# A nanobody against the Simiduia UPF0102 protein: design review

This site on the Simiduia UPF0102 protein FHS30_002326 mixes acidic, amide and nonpolar side chains across a helix, a short piece of strand and a loop. A binder has to cover the nonpolar surface without taking water from polar groups that it cannot supply with another partner. Nothing here is measured: every structure and every outcome is a computed prediction.

Target sequence: MGAKRGDEAEALAEAYLCQQGLTVLTRNFRVRGGEIDLVMDHQGTTVFVEVRLRANRRFASPLESVTASKQQKLQHAAQHYLAQFTQRQHTPCRFDVIAFADLAQQPEWLQAAFN

Starting nanobody (VHH): QVQLVESGGGLVQAGGSLRLSCAASGRHARALDMGWFRQAPGKEREIVGAITPFGDKTYYADSVRGRVTISRDYAQNTVYLQMNSLKPEDTAVYYCAATKRPSSELSIREEDYDYWGQGTQVTVSS

In silico complex, binder last:
């Protein structure tokens, strides 16, 4: 019985982002119809992070692997997050993508990858 | 929790080389800073060096700079300390350590480390 590769990718993404000066607010925030891998603070901005481990090399960029449907689910979950954590409702927020081609290597970090 | 097991210690002649290994296991151990510390007889435990989760940054204490190399094997989740040009003053118990959580900068102080191995003896003879 081993940890899923997705669980490990999220832990490595957190480690990477902490080294970039972000701090964790919430891990694995879940609601009906959506989930956010990491919610982080970056200098007062609330950052909703999607972590990808690229199993399919068809996509030219990490953003292409986050489908419109997935983006919609993330946006839905982010709206619920802000409703629950009202202290964040009036501060900036954004959606970032962390993508690993190889868990042994640093990920690609796309800030403000979509709205 | 994280478990750390050191190996590779032993007796070596001055000028020789030795490679210590630290096998790490436990949930998310690969996402933590790892360090090597040593404690010589009658002295306080001191850092030897440290490495980030991806190996992109390392630290070495002045007393060993140029003589040691820290590396990580991601697949085996093992951290190595390669020691060259060993001196009698390098004689100590060597400990592997890991932080509890990711940090914004590489951890180099003993109090930043929460998980510790049992230690492995290195003895450098004249």
């Amino acid at each position: 019985m081993g940890a899923k590769r997705g669980d490990e990718a999220e832990a490595l993404a957190e480690a990477y982002l902490c080294q970039q000066g972000l701090t964790v607010l919430t891990r694995n925030f879940r609601v009906r119809g959506g989930e956010i891998d990491l919610v982080m603070d970056h200098q007062g901005t609330t950052v909703f992070v999607e972590v990808r481990l690229r199993a399919n090399r068809r996509f030219a960029s990490p953003l292409e692997s986050v489908t419109a449907s997935k983006q919609q689910k993330l946006q839905h979950a982010a709206q619920h997050y802000l409703a629950q954590f009202t202290q964040r409702q009036h501060t900036p927020c954004r959606f970032d993508v962390i993508a690993f081609a190889d868990l042994a290597q640093q990920p690609e970090w796309l800030q403000a990858a979509f709205n | 929790q994280v478990q750390l097991v050191e190996s590779g210690g032993g007796l070596v002649q001055a000028g020789g080389s030795l490679r210590l290994s630290c096998a790490a296991s436990g949930r998310h151990a690969r996402a933590l800073d790892m360090g090597w510390f040593r404690q010589a007889p009658g002295k306080e435990r001191e850092i030897v060096g440290a490495i980030t989760p991806f190996g992109d940054k390392t630290y070495y204490a002045d007393s060993v700079r140029g003589r040691v190399t820290i590396s990580r094997d991601y697949a085996q989740n093992t951290v190595y300390l390669q020691m060259n040009s060993l001196k009698p003053e390098d004689t100590a118990v060597y400990y592997c350590a890991a932080t509890k959580r990711p940090s914004s900068e590489l951890s180099i102080r003993e109090e930043d480390y929460d998980y510790w191995g049992q230690g492995t003896q290195v003895t450098v003879s004249s």

Residues are numbered sequentially along each chain, without an antibody numbering scheme, and every swap is in the binder.

At the outset, the binder's CDR1 lies along the target helix, where its Arg27 and Arg30 form salt bridges with target Asp7 and Glu8. In CDR2, binder Phe54 sits between the helix and the loop, and framework Tyr74 rests on target Leu103 and Ala104. CDR3 meets the helix farther along. Each design below derives from the working design, the best so far, which at first is the starting nanobody.

## The helix and the edge of CDR2

The first design combines H28N, P102L and S104Y. Binder His28, in CDR1, hydrogen-bonds to target Asp7 and lies against it and Ala11. In CDR3, Pro102 rests on target Ala15 and Cys18, while Ser104 grazes target Cys18 and Gln19. Frankly, the mutant looks like a step backward in the prediction. Leu102 adds target Glu14 and Tyr104 covers target Gln19 to Gly21, but Asn28 keeps only target Ala11, and binder Asp56 leaves target Gln106. Those losses may outweigh the gains, which include new hydrogen bonds to target Gln19.

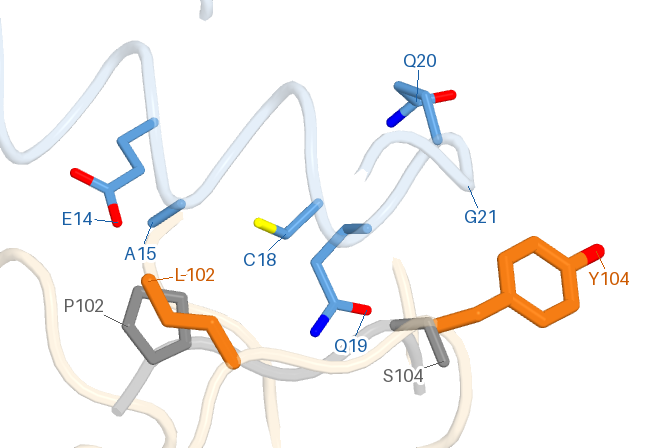
P102L and S104Y beside target Glu14, Ala15 and Cys18 to Gly21, with old side chains gray, new ones orange and target residues blue. Throughout, dashed lines are the polar contacts of just the one model drawn; some don't hold up in repeat predictions, and the text doesn't count them.

Next come T52V, P53S and R101I. In CDR2, Thr52 and Pro53 only brush target Gln19 and Ala15, respectively, while Arg101 of CDR3 sits near the binder's own like-charged Arg27. If these swaps go ahead, the working design is predicted to remain by far the better binder. The variant cannot be placed reliably on the target. Losing proline's constraint on CDR2 is one possible cause, though no swap is isolated.

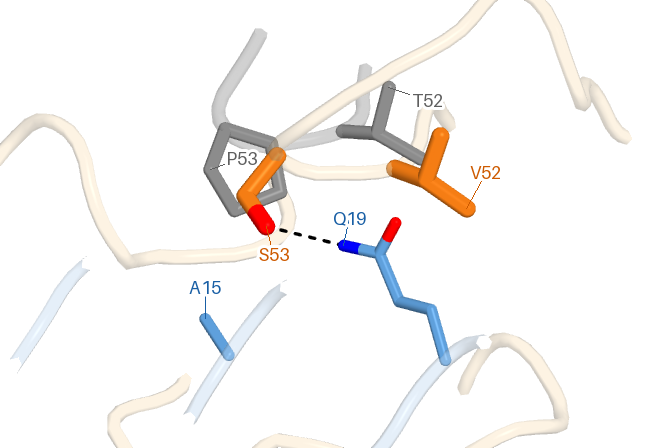
P53S and T52V near target Ala15 and Gln19.

D56Y replaces a CDR2 aspartate that lies against target Gln106 and hydrogen-bonds to it. The swap renders the binder far less potent in predicted binding. No dependable complex emerges to show why, but the aromatic ring may be too bulky for this polar edge.

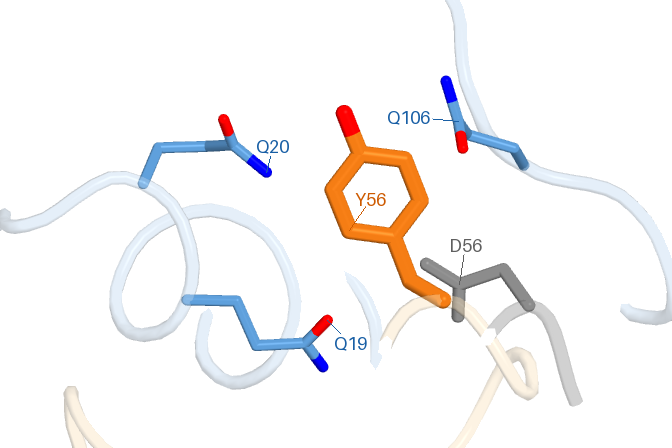
D56Y with target Gln19, Gln20 and Gln106.

T52S, D56S and S104G shorten three side chains: the aspartate bonded to target Gln106 and two that skim target Gln19. Predicted binding after these swaps is about the same, so the working design stays. Binder Ser56 and the backbone of Pro53 now hydrogen-bond to target Gln19, while binder His28 loses target Asp7. Gains and losses appear to cancel, suggesting that the aspartate's bond is replaceable.

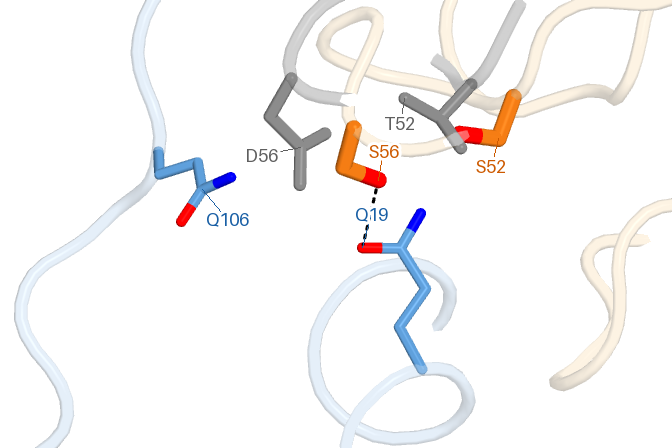
D56S and T52S with target Gln19 and Gln106.

## The acidic patch and the middle of the site

R30K, F54L and S104H come together. Binder Arg30 pairs with target Glu8, Phe54 nestles among target Leu12, Phe100, Gln105 and Gln106, and Ser104 sits at the margin. This mutant looks like a large step backward in the model, with no trustworthy binding position. Leucine may fill the phenylalanine's space poorly, but the other swaps could share the blame.

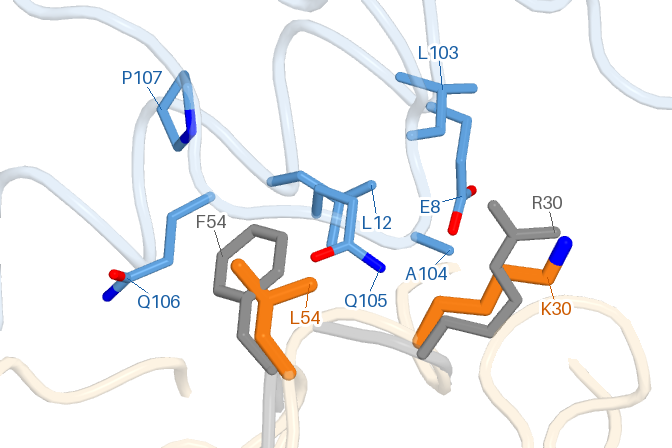
F54L and R30K, laid onto the earlier design's pose, with target Glu8, Leu12 and Leu103 to Pro107.

R27L, R30V and T52R remove the arginines paired with target Asp7 and Glu8 and add one where threonine grazes target Gln19. If they go ahead, the working design is expected to bind much better than the result. The variant's placement is uncertain. Giving up both salt bridges plausibly hurts, as might a long, charged side chain in CDR2.

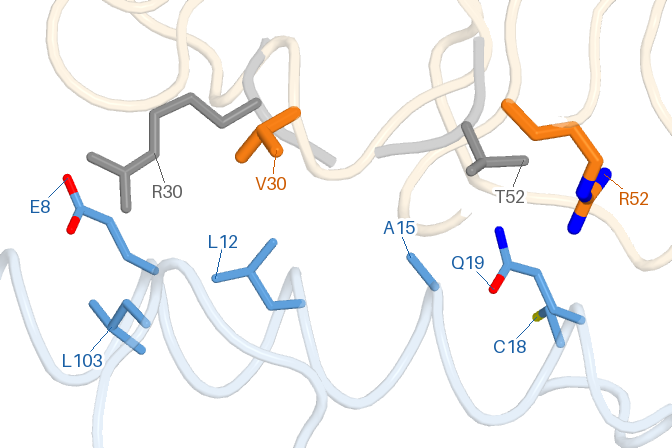
R30V and T52R with target Glu8, Leu12, Cys18 and Gln19.

T52Y alone enlarges that same threonine beside target Gln19. It renders the binder neither more nor less potent by prediction, and is not kept. Tyr52 now leans on target Gln19, but binder Phe54 loses target Phe100 and Gln105, and binder Asp56 loses its hydrogen bond. The ring seems to fit at the price of contacts elsewhere.

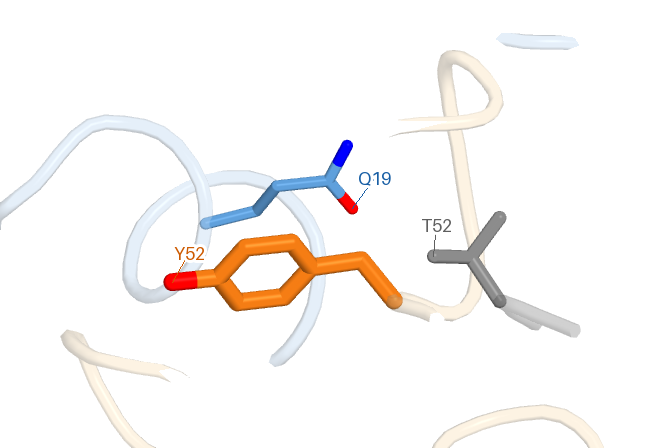
T52Y beside target Gln19.

## CDR2 between helix and loop

F54L, D56I and S103A change the ring against target Leu12 and Phe100, the aspartate at target Gln106, and a CDR3 serine that hardly reaches target Cys18 and Gln19. Computed binding after these swaps is weaker. Leu54 only skims the target loop, while Ile56 touches target Tyr16 and Gln106 without a hydrogen bond. Lost aromatic packing is a likely contributor.

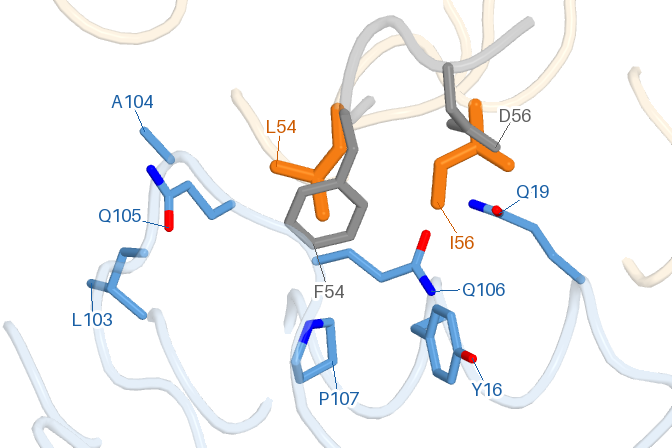
F54L and D56I with target Tyr16, Gln19 and Leu103 to Pro107.

P53L, F54Y and D56T alter that ring and aspartate again, along with the proline near target Ala15. On balance, the modelled mutant looks like a step backward. Leu53 settles against target Leu12, Ala15 and Tyr16. Tyr54 hydrogen-bonds to the backbone of target Leu103 but leaves Leu12 and Phe100, and Thr56 scarcely reaches target Gln106. The new leucine may be displacing the ring from its nonpolar seat.

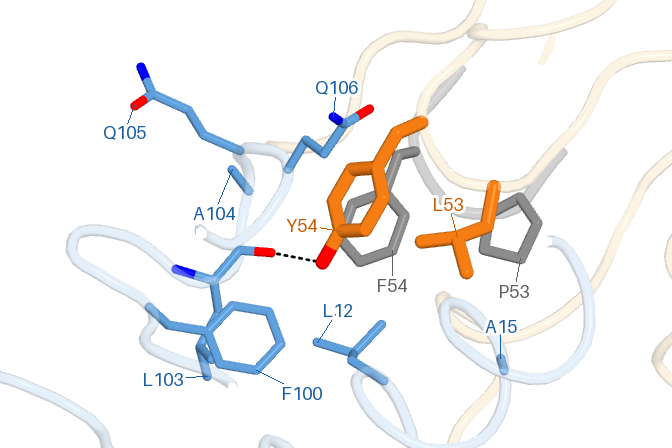
F54Y and P53L with target Leu12, Ala15, Phe100 and Leu103 to Gln106.

P53N changes only the proline, with its glancing contact on target Ala15. If this swap goes ahead, the working design is predicted to be the far better binder. No reliable complex results. So light a contact does not explain the loss, which suggests that proline matters for the shape of CDR2.

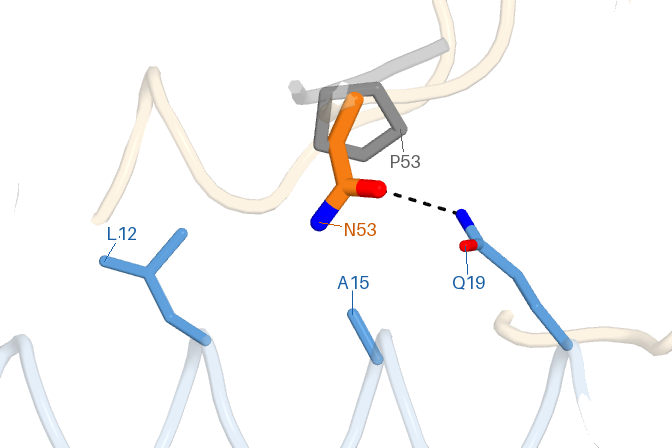
P53N near target Leu12, Ala15 and Gln19.

H28V, F54Y and P102K span all three CDRs. Binder His28 bonds to target Asp7, Phe54 lies between target Leu12 and the loop, and Pro102 covers target Ala15 and Cys18. The swaps render the binder more potent in the prediction, and all three enter the working design.

Val28 lies against target Asp7 and Ala11, and Lys102 against target Glu14 and Cys18, where a positive charge may suit the nearby acid. Tyr54 keeps target Leu12 and hydrogen-bonds to the backbone of target Leu103 and Gln105, which phenylalanine's side chain cannot do. These gains apparently outweigh the loss of binder Arg30's salt bridge, although no single swap can take the credit.

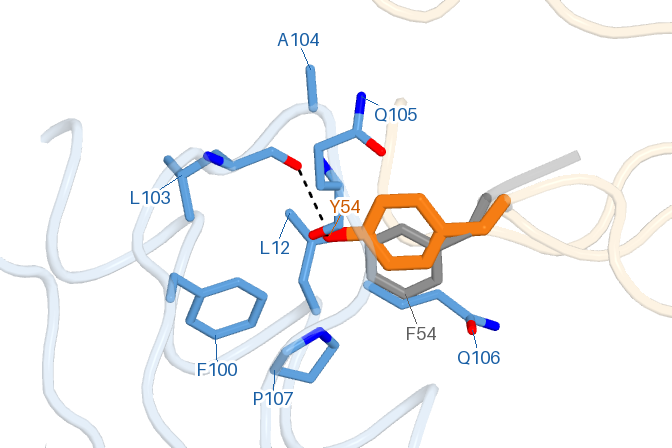
F54Y with target Leu12, Phe100 and Leu103 to Pro107.

## The CDR3 margin and the helix-loop junction

S104E replaces a serine that now rests on target Gln19. Predicted binding after the swap is much weaker, and the binder has no dependable placement. Glutamate may bring an uncompensated charge against an already acidic helix, but there are no contacts to confirm this.

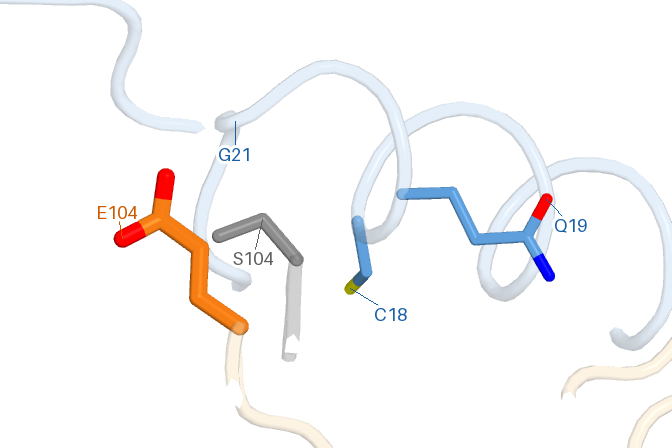
S104E with target Cys18, Gln19 and Gly21.

Y54W changes the ring that touches target Leu12 and Ala104 to Gln106 and bonds to the loop backbone. Honestly, the mutant looks like an improvement in the model, and it becomes the working design. Trp54 retains the hydrogen bonds to target Leu103 and Gln105 while extending onto target Tyr16, Phe100 and Pro107. The indole probably succeeds by filling more of the junction while still offering a hydrogen-bond donor.

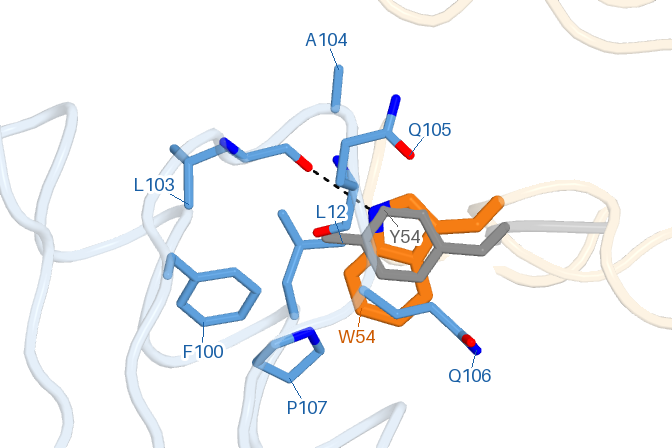
Y54W with target Leu12, Phe100 and Leu103 to Pro107.

## CDR1 on the helix and the neighbouring junction

A31V enlarges a CDR1 alanine that sits against target Ala11 and Leu12. If it goes ahead, the working design is expected to remain much the stronger binder. The variant finds no convincing position, perhaps because a branched side chain cannot fit where a methyl group meets the helix.

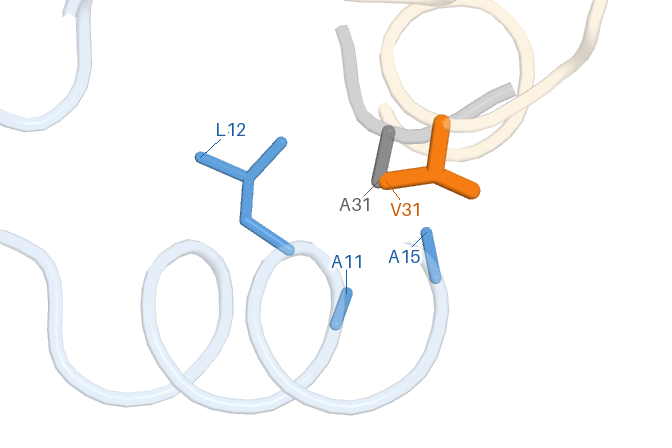
A31V facing target Ala11, Leu12 and Ala15.

V28I, R30N and W54Y change the valine on target Asp7 and Ala11, an arginine now only grazing target Glu8 and Leu12, and the tryptophan in the junction. They render the binder far less potent by prediction. Asn30 hydrogen-bonds to target Glu8, but Ile28 loses target Asp7, Tyr54 gives up target Tyr16, Phe100 and Pro107, and binder Lys102 leaves the helix. The smaller ring likely explains part of the loss, and the CDR1 swaps may shift how the binder sits.

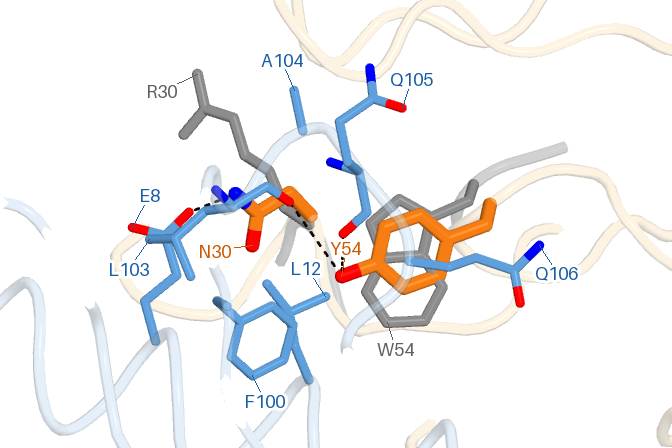
W54Y and R30N with target Glu8, Leu12, Phe100 and Leu103 to Gln106.

V28L, W54F and S104T alter the same valine and tryptophan, plus a serine that touches target Gln19 and bonds backbone to backbone with target Cys18. Modelled binding after these swaps is weaker. Leu28 adds target Glu8, and Phe54 keeps most of the ring contacts but neither backbone hydrogen bond. Thr104 loosens from the helix, and binder Asp56 loses its bond to target Gln106. The missing hydrogen bonds are a plausible cause.

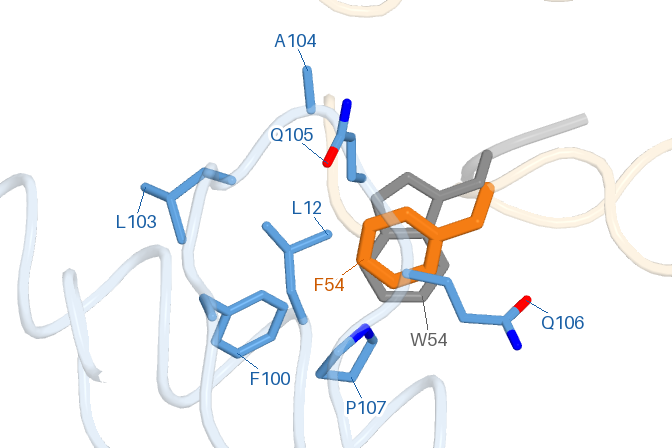
W54F with target Leu12, Phe100 and Leu103 to Pro107.

W54V alone replaces the indole that spans target Leu12, Tyr16, Phe100 and the loop. The mutant looks like a large predicted step backward, and its placement is unresolved. Valine is probably too short to bridge helix and loop, and its side chain cannot hydrogen-bond.

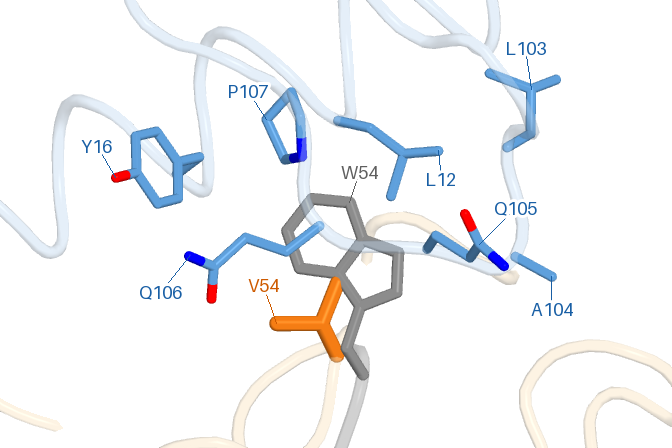
W54V with target Leu12, Tyr16 and Leu103 to Pro107.

R27N replaces the CDR1 arginine paired with target Asp7. Predicted binding after the swap is about the same, and the working design keeps arginine. Asn27 hardly reaches target Asp7, while binder Arg30 regains contact with target Glu8. The salt bridge may be worth little, or that contact may compensate.

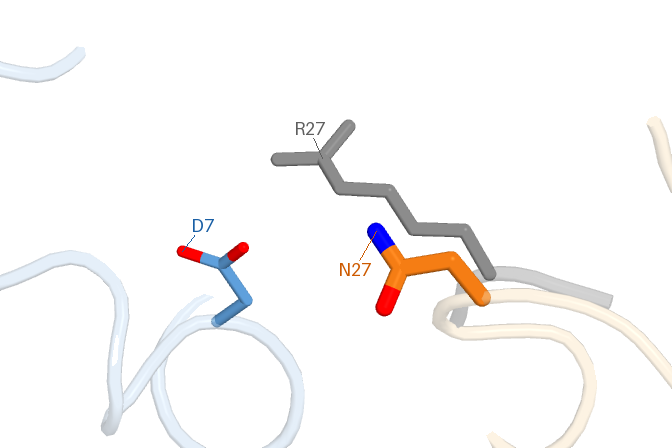
R27N beside target Asp7.

## The whole interface

The best design carries H28V, F54W and P102K relative to the start. It is predicted to bind far better than the starting nanobody, and its interface is modelled with confidence.

Final sequence: QVQLVESGGGLVQAGGSLRLSCAASGRVARALDMGWFRQAPGKEREIVGAITPWGDKTYYADSVRGRVTISRDYAQNTVYLQMNSLKPEDTAVYYCAATKRKSSELSIREEDYDYWGQGTQVTVSS

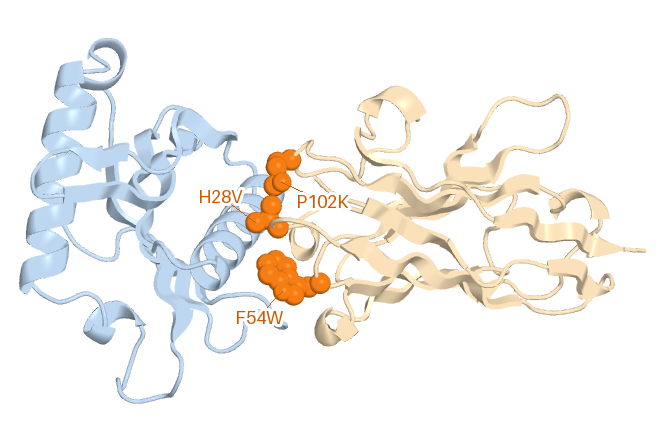
The final complex, with the target pale blue, the binder pale orange and side chains that differ from the start as orange spheres.

The predictions favor, above all, a large aromatic side chain with a hydrogen-bond donor at binder position 54. Tryptophan does best, covering target Leu12, Tyr16 and Phe100 while bonding to the loop backbone. Around it, they favor proline at binder position 53 and a small polar residue at 56. Binder Tyr74, never varied, also lies on the loop and bonds to target Glu8.

Along the helix, the favored binder keeps a small Ala31 against target Ala11 and Leu12, and a small, neutral Ser104 by target Cys18 and Gln19. Binder Val28 and Lys102 belong to the best combination, though neither is tested alone. Binder positions 27 and 52 allow some freedom, and neither CDR1 salt bridge appears essential individually. The predictions argue against an aliphatic residue at 54, replacing the proline at 53, added bulk at 31 or 56, and glutamate at 104.